Engineer: How does a small helical binder grip a surface that mixes exposed hydrophobic side chains with positive charges and polar groups? That is the problem at this site on the UPF0102 protein MARGE09_P2121, from Marinagarivorans.

The target sequence is: MTSRDTGAAAEQLAKHFLEQQGFSFVAENYHCPQGEIDLVFKRQQQWLFVEVKNRKNTHFGTPAEWVTKTKQRKIILSTQHFIAERAVPSSAQIRFDVIGIINLEASSIEWIQNAFLAN

The starting 70-residue minibinder is: ETAKEELENFMKMQKSAKETQESIKKEGDVTPEELAMMPLVQKPFDRRLKRLEKKYKKEKKSGGGGKKKN

Folding the sequences together gives this model.
């Protein structure tokens, strides 16, 4: 598996994991002028906007440190675009999650719920 | 959900999005790229709001006949 395929494989592992947790798939690889969103899921009124990170080895930080402030802003703005474009219900409770994976191993998945806030 | 409720709820979502953008601007380290991308969020909001307003006006004016356009 090449390094180019590593990101796609990580996203599929994260997608499968969230499906096993009972979330409904909405979208993957959403692109807009503001940036991109790796995965969108929902359950009841919760809408998860998910960043997926894969690393070869972890020697650093918490999963929350895996997403820079700049990336958080791009995800937040992209989510605003998504909400308007896809008519997300106003009852939706928007949540930003991070899924960290080490060496593409499903057993290494760390799911950081509410990893950052939009304010 | 009535057209009125849909419109009001979506207007609240647009207001919340604008408030979030203002909060980001106040963080003080926003890049020019990030600033340039913020207005682009409003286009899909404006388009959907326009459709919802039209739907609401139709429901409210069902016997009124109308000056529709403009």
């Amino acid at each position: 598996m090449t390094s180019r395929d590593t990101g796609a494989a990580a996203e599929q592992l994260a997608k499968h994991f969230l499906e096993q947790q009972g979330f409904s798939f909405v979208a993957e690889n959403y692109h807009c002028p503001q940036g991109e969103i790796d995965l969108v899921f929902k359950r009841q009124q919760q809408w998860l906007f998910v960043e997926v990170k894969n690393r070869k080895n972890t020697h650093f930080g918490t999963p929350a440190e895996w997403v820079t402030k700049t990336k958080q802003r791009k995800i937040i703005l992209s989510t605003q675009h998504f909400i308007a474009e896809r008519a997300v219900p106003s009852s939706a409770q928007i949540r930003f999650d991070v899924i960290g994976i080490i060496n593409l191993e499903a057993s290494s998945i760390e799911w950081i719920q509410n990893a950052f806030l939009a304010n | 959900e009535t057209a009125k409720e849909e419109l009001e709820n979506f207007m609240k979502m647009q207001k919340s999005a604008k408030e979030t953008q203002e909060s980001i601007k106040k963080e003080g380290d926003v890049t020019p790229e990030e600033l340039a991308m913020m207005p682009l969020v409003q286009k899909p909001f404006d388009r959907r709001l326009k459709r919802l307003e039209k739907k609401y006006k139709k429901e409210k004016k069902s016997g009124g006949g109308g000056k529709k356009k403009n």

Analyst: It has to cover the hydrophobic patches without burying polar groups that lack partners. Two binder helices lie against a target helix carrying Arg73, Leu77, Gln80 and Ala84, and reach the loops around the target's Gln34, Ser90 and Ala118. All structures and outcomes here come from a predictive model, so real binding may differ.

Engineer: What does V41Q/P44Q do to the starting design?

Analyst: Predicted binding is greatly reduced. In the binder's second helix, Val41 rests against target Gln34 and Gln80, and Pro44 against target His81 and Ala84. The mutant has no reliable bound structure. Longer, polar glutamines may suit these close contacts poorly, though either mutation could be responsible.

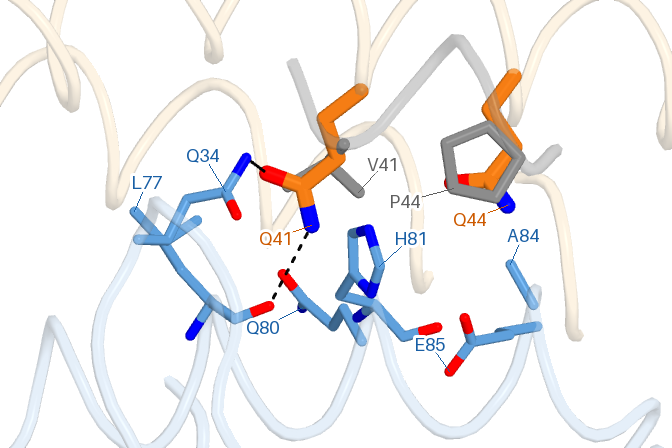
V41Q/P44Q near target Gln80, His81 and Ala84, with old side chains gray, new ones orange and target residues blue. Throughout, dashed lines are the polar contacts of just the one model drawn; the text follows the consensus of the predictions, so the two can differ.

Engineer: And Q21F/V30E?

Analyst: It greatly reduces predicted binding. Gln21, in the binder's first helix, touches target Leu77 and hydrogen-bonds to target Gln80, a bond phenylalanine's side chain cannot make. Val30, in the connecting loop, only grazes target Arg73. The mutant's placement is too uncertain to separate the two effects.

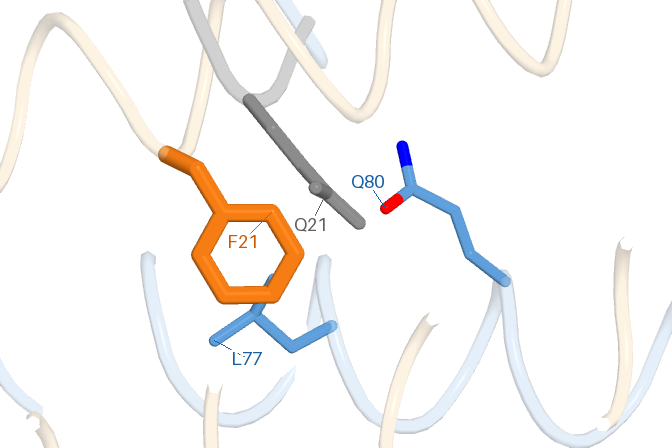
Q21F beside target Leu77 and Gln80.

Engineer: How about T20S/I24V, both in the first helix?

Analyst: Predicted binding is sharply reduced. Thr20 lies against target Ala118, whereas Ser20 hydrogen-bonds to target Gln80. Val24 still touches target Arg73, as Ile24 does. Elsewhere, backbone hydrogen bonds vanish between binder Ala17 and target Gln80, and between binder Asp29 and target Arg73. Trimming a carbon from each side chain may loosen the fit.

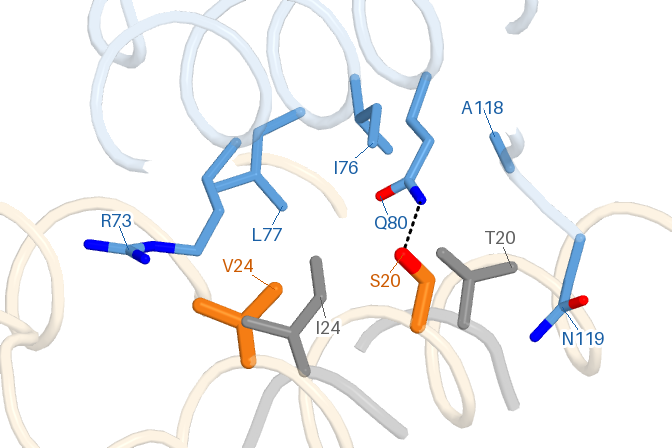
T20S/I24V among target Arg73, Gln80 and Ala118.

Engineer: What happens with V30A/P44R?

Analyst: Predicted binding is improved, making this the best design so far. Ala30 still only brushes target Arg73, while Arg44 replaces proline's packing with a hydrogen bond to target His81. Binder Glu34 gains a salt bridge to target Lys74, a backbone hydrogen bond to target Gln34 and contact with target Leu77, although the first helix loses some contacts. Removing a proline may also steady the second helix, but neither mutation appears alone.

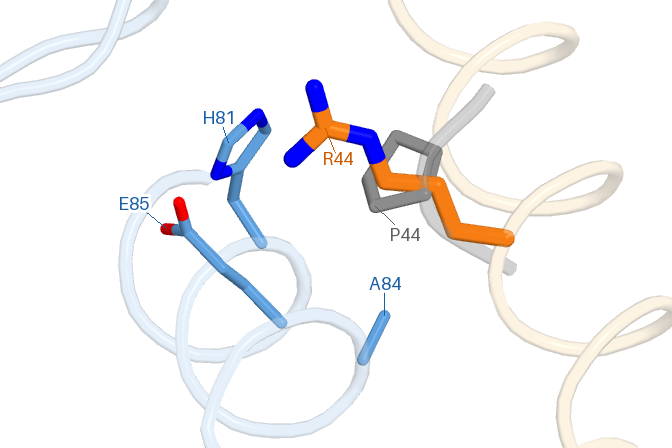
P44R next to target His81, Ala84 and Glu85.

Engineer: With that pair carried forward, what about F10P/A30M?

Analyst: Predicted binding is much reduced, and the model cannot place the binder with confidence. Phe10 and Ala30 barely reach target Ser90 and Arg73, respectively, so lost contacts explain little. Proline lacks the backbone NH that a helix needs and may distort the first helix.

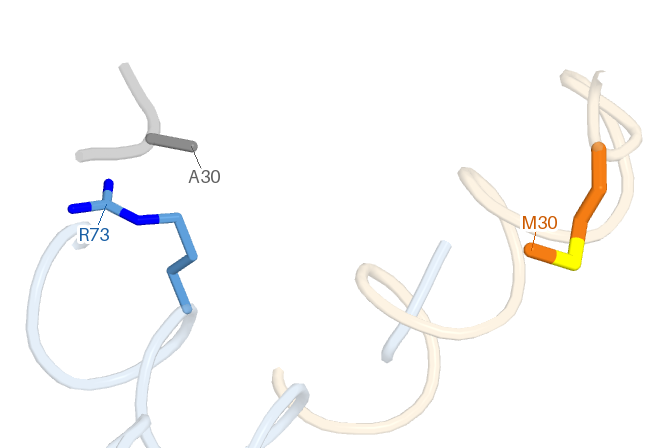
A30M near target Arg73, with the mutant overlaid on the earlier design's pose.

Engineer: What comes of A17Y/A30D?

Analyst: A large reduction in predicted binding. Binder Ala17 sits tightly against target Gln80, with a hydrogen bond through its own backbone. No dependable complex emerges for the mutant. A tyrosine ring may be too bulky there, though the aspartate in the loop could contribute.

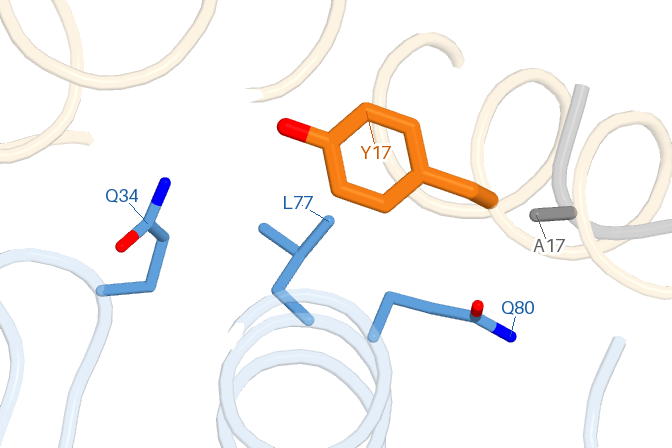
A17Y with target Gln34, Leu77 and Gln80.

Engineer: And A30S/M37T?

Analyst: Here predicted binding is strongly reduced. Ser30 has no steady target contact. Met37, in the second helix, covers target Pro33 and Gln34, but the shorter Thr37 reaches only Gln34, adding a backbone hydrogen bond. Binder Glu27 gains a salt bridge to target Arg73, while binder Glu34 loses its links to target Gln34 and Lys74. Uncovering the proline is one plausible cost.

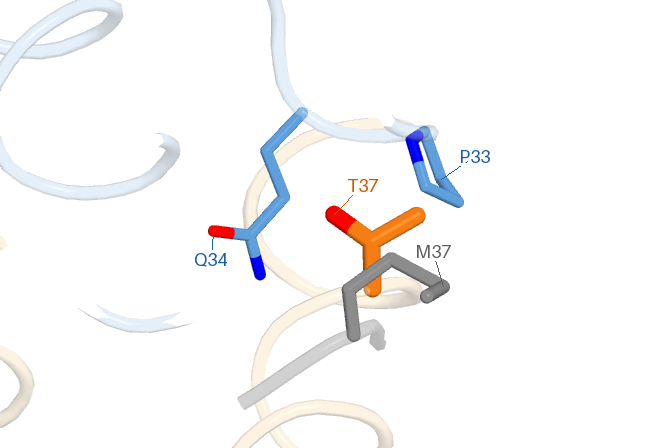
M37T beside target Pro33 and Gln34.

Engineer: How does E6R/A17N fare?

Analyst: Its predicted binding is greatly reduced. Arg6 loses Glu6's faint contact with target Ser90. Asn17 hydrogen-bonds to target Gln80 but lacks alanine's packing, and the binder shifts: its Asn9 and Met13 leave target Ser90, and its Thr20 moves from target Ala118 to Arg73. This suggests that position 17 has little spare room.

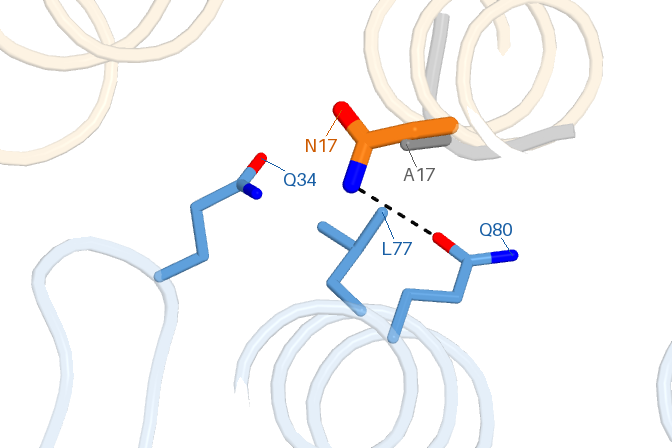
A17N near target Gln34, Leu77 and Gln80, with the old binder overlaid on the new pose.

Engineer: What about E34N/R44L?

Analyst: Predicted binding is essentially unchanged, so the best design so far stands. Binder Asn34 keeps contact with target Leu77 but gives up glutamate's salt bridges to target Arg73 and Lys74 and the backbone bond to target Gln34. Leu44 trades a hydrogen bond for packing against target His81 and Ala84, and binder Glu6 gains a backbone bond to target Ser90. The gains may offset the losses, or those salt bridges may be worth little.

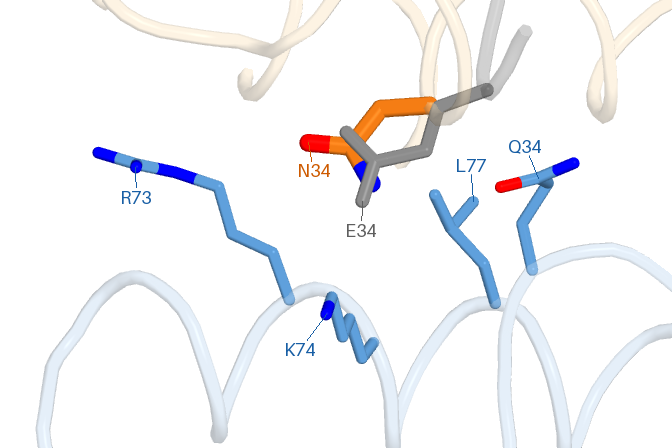
E34N among target Gln34, Arg73, Lys74 and Leu77.

Engineer: What does A17P/F45Y do?

Analyst: It reduces predicted binding heavily, leaving no trustworthy bound structure. Proline may bend the first helix where Ala17 meets target Gln80. Tyrosine adds a hydroxyl where binder Phe45 covers the hydrophobic Ile83 and Ala84 of the target. Either could be costly.

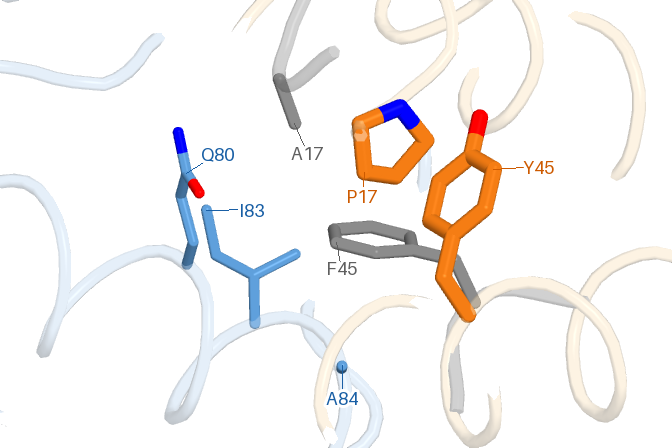
A17P/F45Y near target Gln80, Ile83 and Ala84, with the mutant overlaid on the earlier design's pose.

Engineer: And A30I/E34R?

Analyst: Predicted binding is reduced by a wide margin, and the binder's position becomes uncertain. Arginine puts a positive charge where Glu34 pairs with target Arg73 and Lys74. Repulsion could explain why this differs from the mutant with neutral Asn34, although the accompanying mutations differ too, and Ile30 may strain the loop.

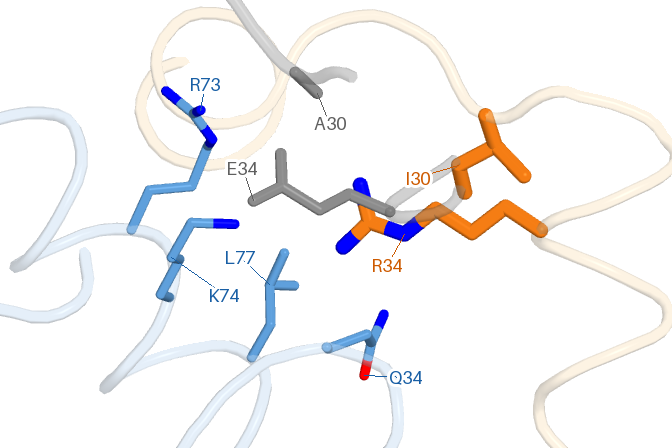
A30I/E34R near target Arg73, Lys74 and Leu77, with the mutant overlaid on the earlier design's pose.

Engineer: What is the effect of M37D/R48K?

Analyst: Predicted binding is reduced. Asp37 touches target Gln34 but leaves target Pro33. In the second helix, Arg48 hydrogen-bonds to the target backbone at Ile83 and Val88, whereas Lys48 bonds at Ile83 and Arg86. Binder Arg44 also loses its bond to target His81. Lysine keeps the charge but may not reproduce arginine's reach and geometry.

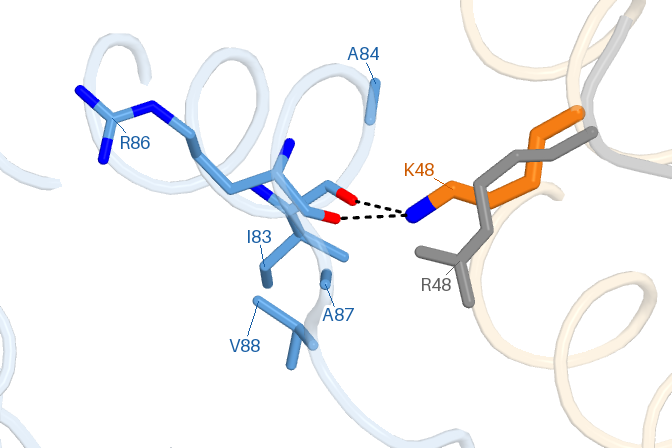
R48K beside target Ile83, Arg86 and Val88.

Engineer: How about A3P/S23R?

Analyst: This improves predicted binding and becomes the best design so far. Neither Ala3 nor Pro3 steadily contacts the target. Ser23 does not either, but Arg23 reaches from the first helix to hydrogen-bond with the backbone of target Ala118 and lie against target Asn119. Binder Glu6 and Phe10 gain contacts with target Ser90. Binder Arg44 swaps its bond to target His81 for packing against Ala84, and binder Arg48 lets go of the target's Ile83 backbone. Arg23 offers the most direct explanation, though Pro3 could help shape the start of the helix.

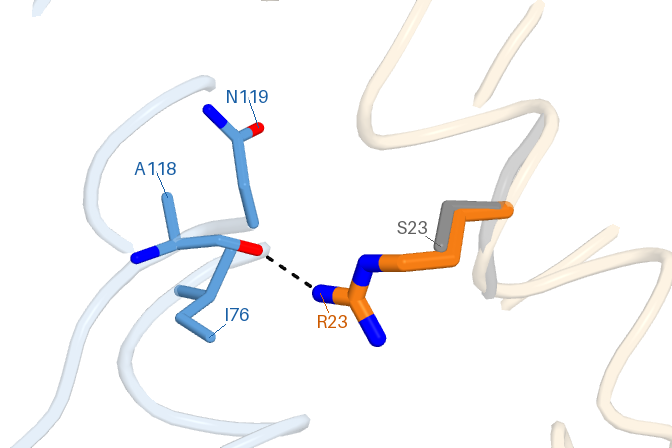
S23R with target Ile76, Ala118 and Asn119.

Engineer: Keeping that pair as well, what does K12F/R48K do?

Analyst: Predicted binding is greatly reduced, with no convincing bound arrangement. Lys12, in the first helix, has no steady target contact, while Arg48 lies against target Ala87 and bonds to the backbone of target Val88. Disturbing that anchor may matter, as may placing a hydrophobic ring away from the interface.

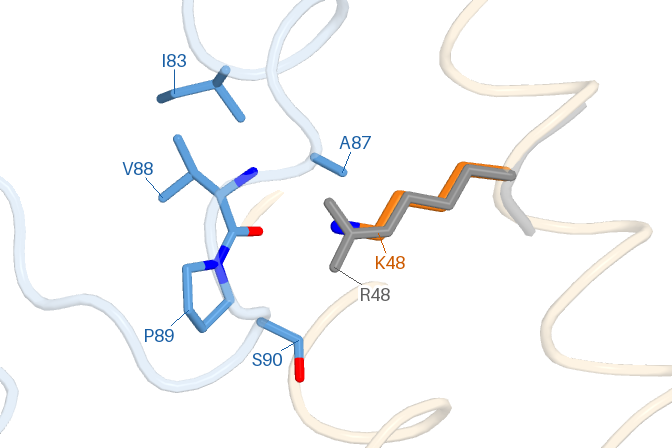
R48K near target Ala87 and Val88, with the mutant overlaid on the earlier design's pose.

Engineer: And N9I/R48K?

Analyst: The reduction in predicted binding is large, and the complex cannot be modelled reliably. Besides replacing Arg48, this mutant puts a hydrophobic side chain where binder Asn9 meets polar target Ser90. The recurring losses with Lys48 cast suspicion on it, but it always has a partner mutation.

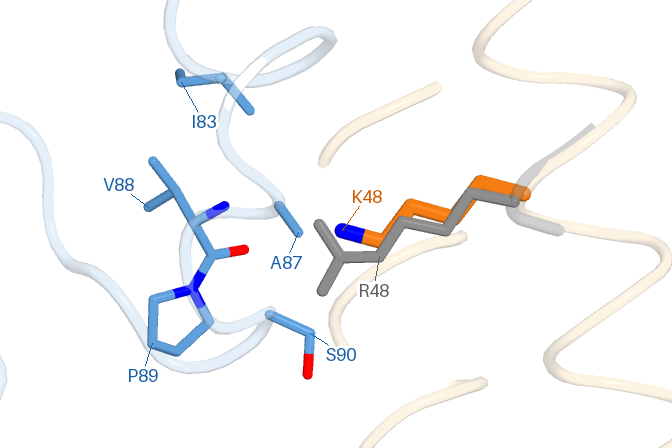
R48K beside target Ile83, Ala87 and Val88, with the mutant overlaid on the earlier design's pose.

Engineer: What happens with K12F/M37N?

Analyst: Predicted binding is much reduced. Phe12 stays clear of the target, and Asn37 touches target Pro33 and Gln34 just as Met37 does, so the contacts do not explain it. Methionine may simply give better hydrophobic cover than threonine, aspartate or asparagine, or Phe12 may be responsible.

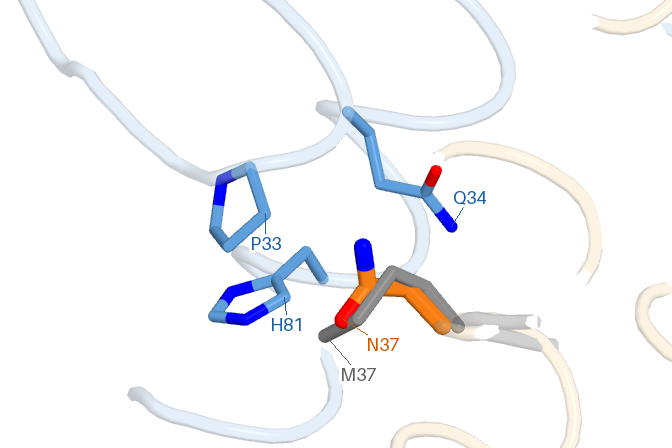
M37N with target Pro33, Gln34 and His81.

Engineer: What about L40S/R44L?

Analyst: This mutant has sharply reduced predicted binding. Neither Leu40 nor Ser40 steadily touches the target. Leu44 packs against target His81 as well as Ala84, and binder Met13 gains contact with target Ile83, but binder Glu34 loses its links to target Gln34 and Lys74. Since Leu44 is tolerated alongside Asn34, I suspect Ser40, which may weaken the second helix.

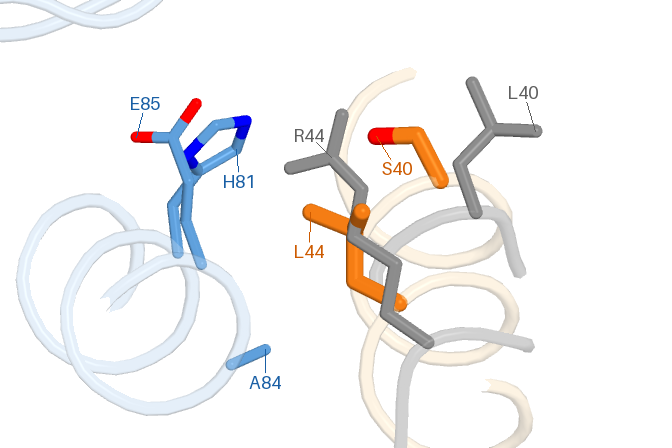
L40S/R44L near target His81, Ala84 and Glu85.

Engineer: Which design is best overall?

Analyst: The one carrying A3P/S23R/V30A/P44R. Its predicted binding is greatly improved over the start, and its interface is modelled with confidence.

Its sequence is: ETPKEELENFMKMQKSAKETQERIKKEGDATPEELAMMPLVQKRFDRRLKRLEKKYKKEKKSGGGGKKKN

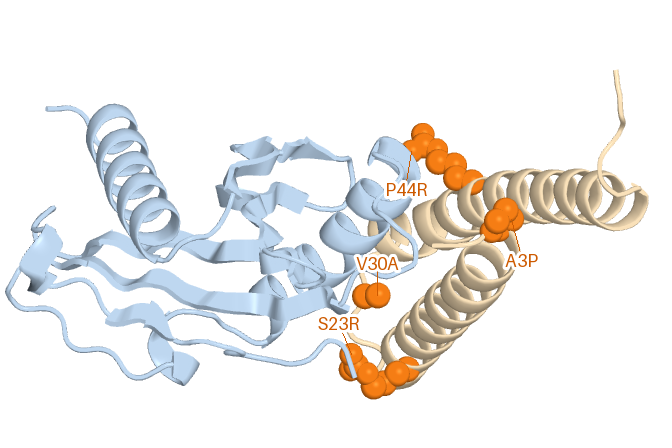
The final complex, with the target pale blue, the binder pale orange and side chains that differ from the start as orange spheres.

Engineer: So what does this target want from a binder?

Analyst: The mutations come in pairs, so single-position preferences are inferences. The predictions favor small Ala17 and polar Gln21 against target Gln80, with binder Thr20 and Ile24 filling the space alongside. Arginines at binder positions 23 and 48 suit the exposed target backbone at Ala118 and Val88, while the early first helix rests on target Ser90.

On the binder's second helix, they favor hydrophobic cover: Met37 over target Pro33, Met38 over target Leu77, Val41 by target Gln80 and His81, and Phe45 over target Ile83 and Ala84. Position 44 can take arginine or, in some settings, leucine. Position 34 suits glutamate facing target Arg73 and Lys74, though asparagine can be tolerated. Alanine serves at loop position 30, where every later replacement belongs to a much poorer mutant.

They argue against larger residues at binder position 17, positive charge at 34, lysine at 48, prolines inside the first helix, and polar replacements for Met37, Leu40 or Val41.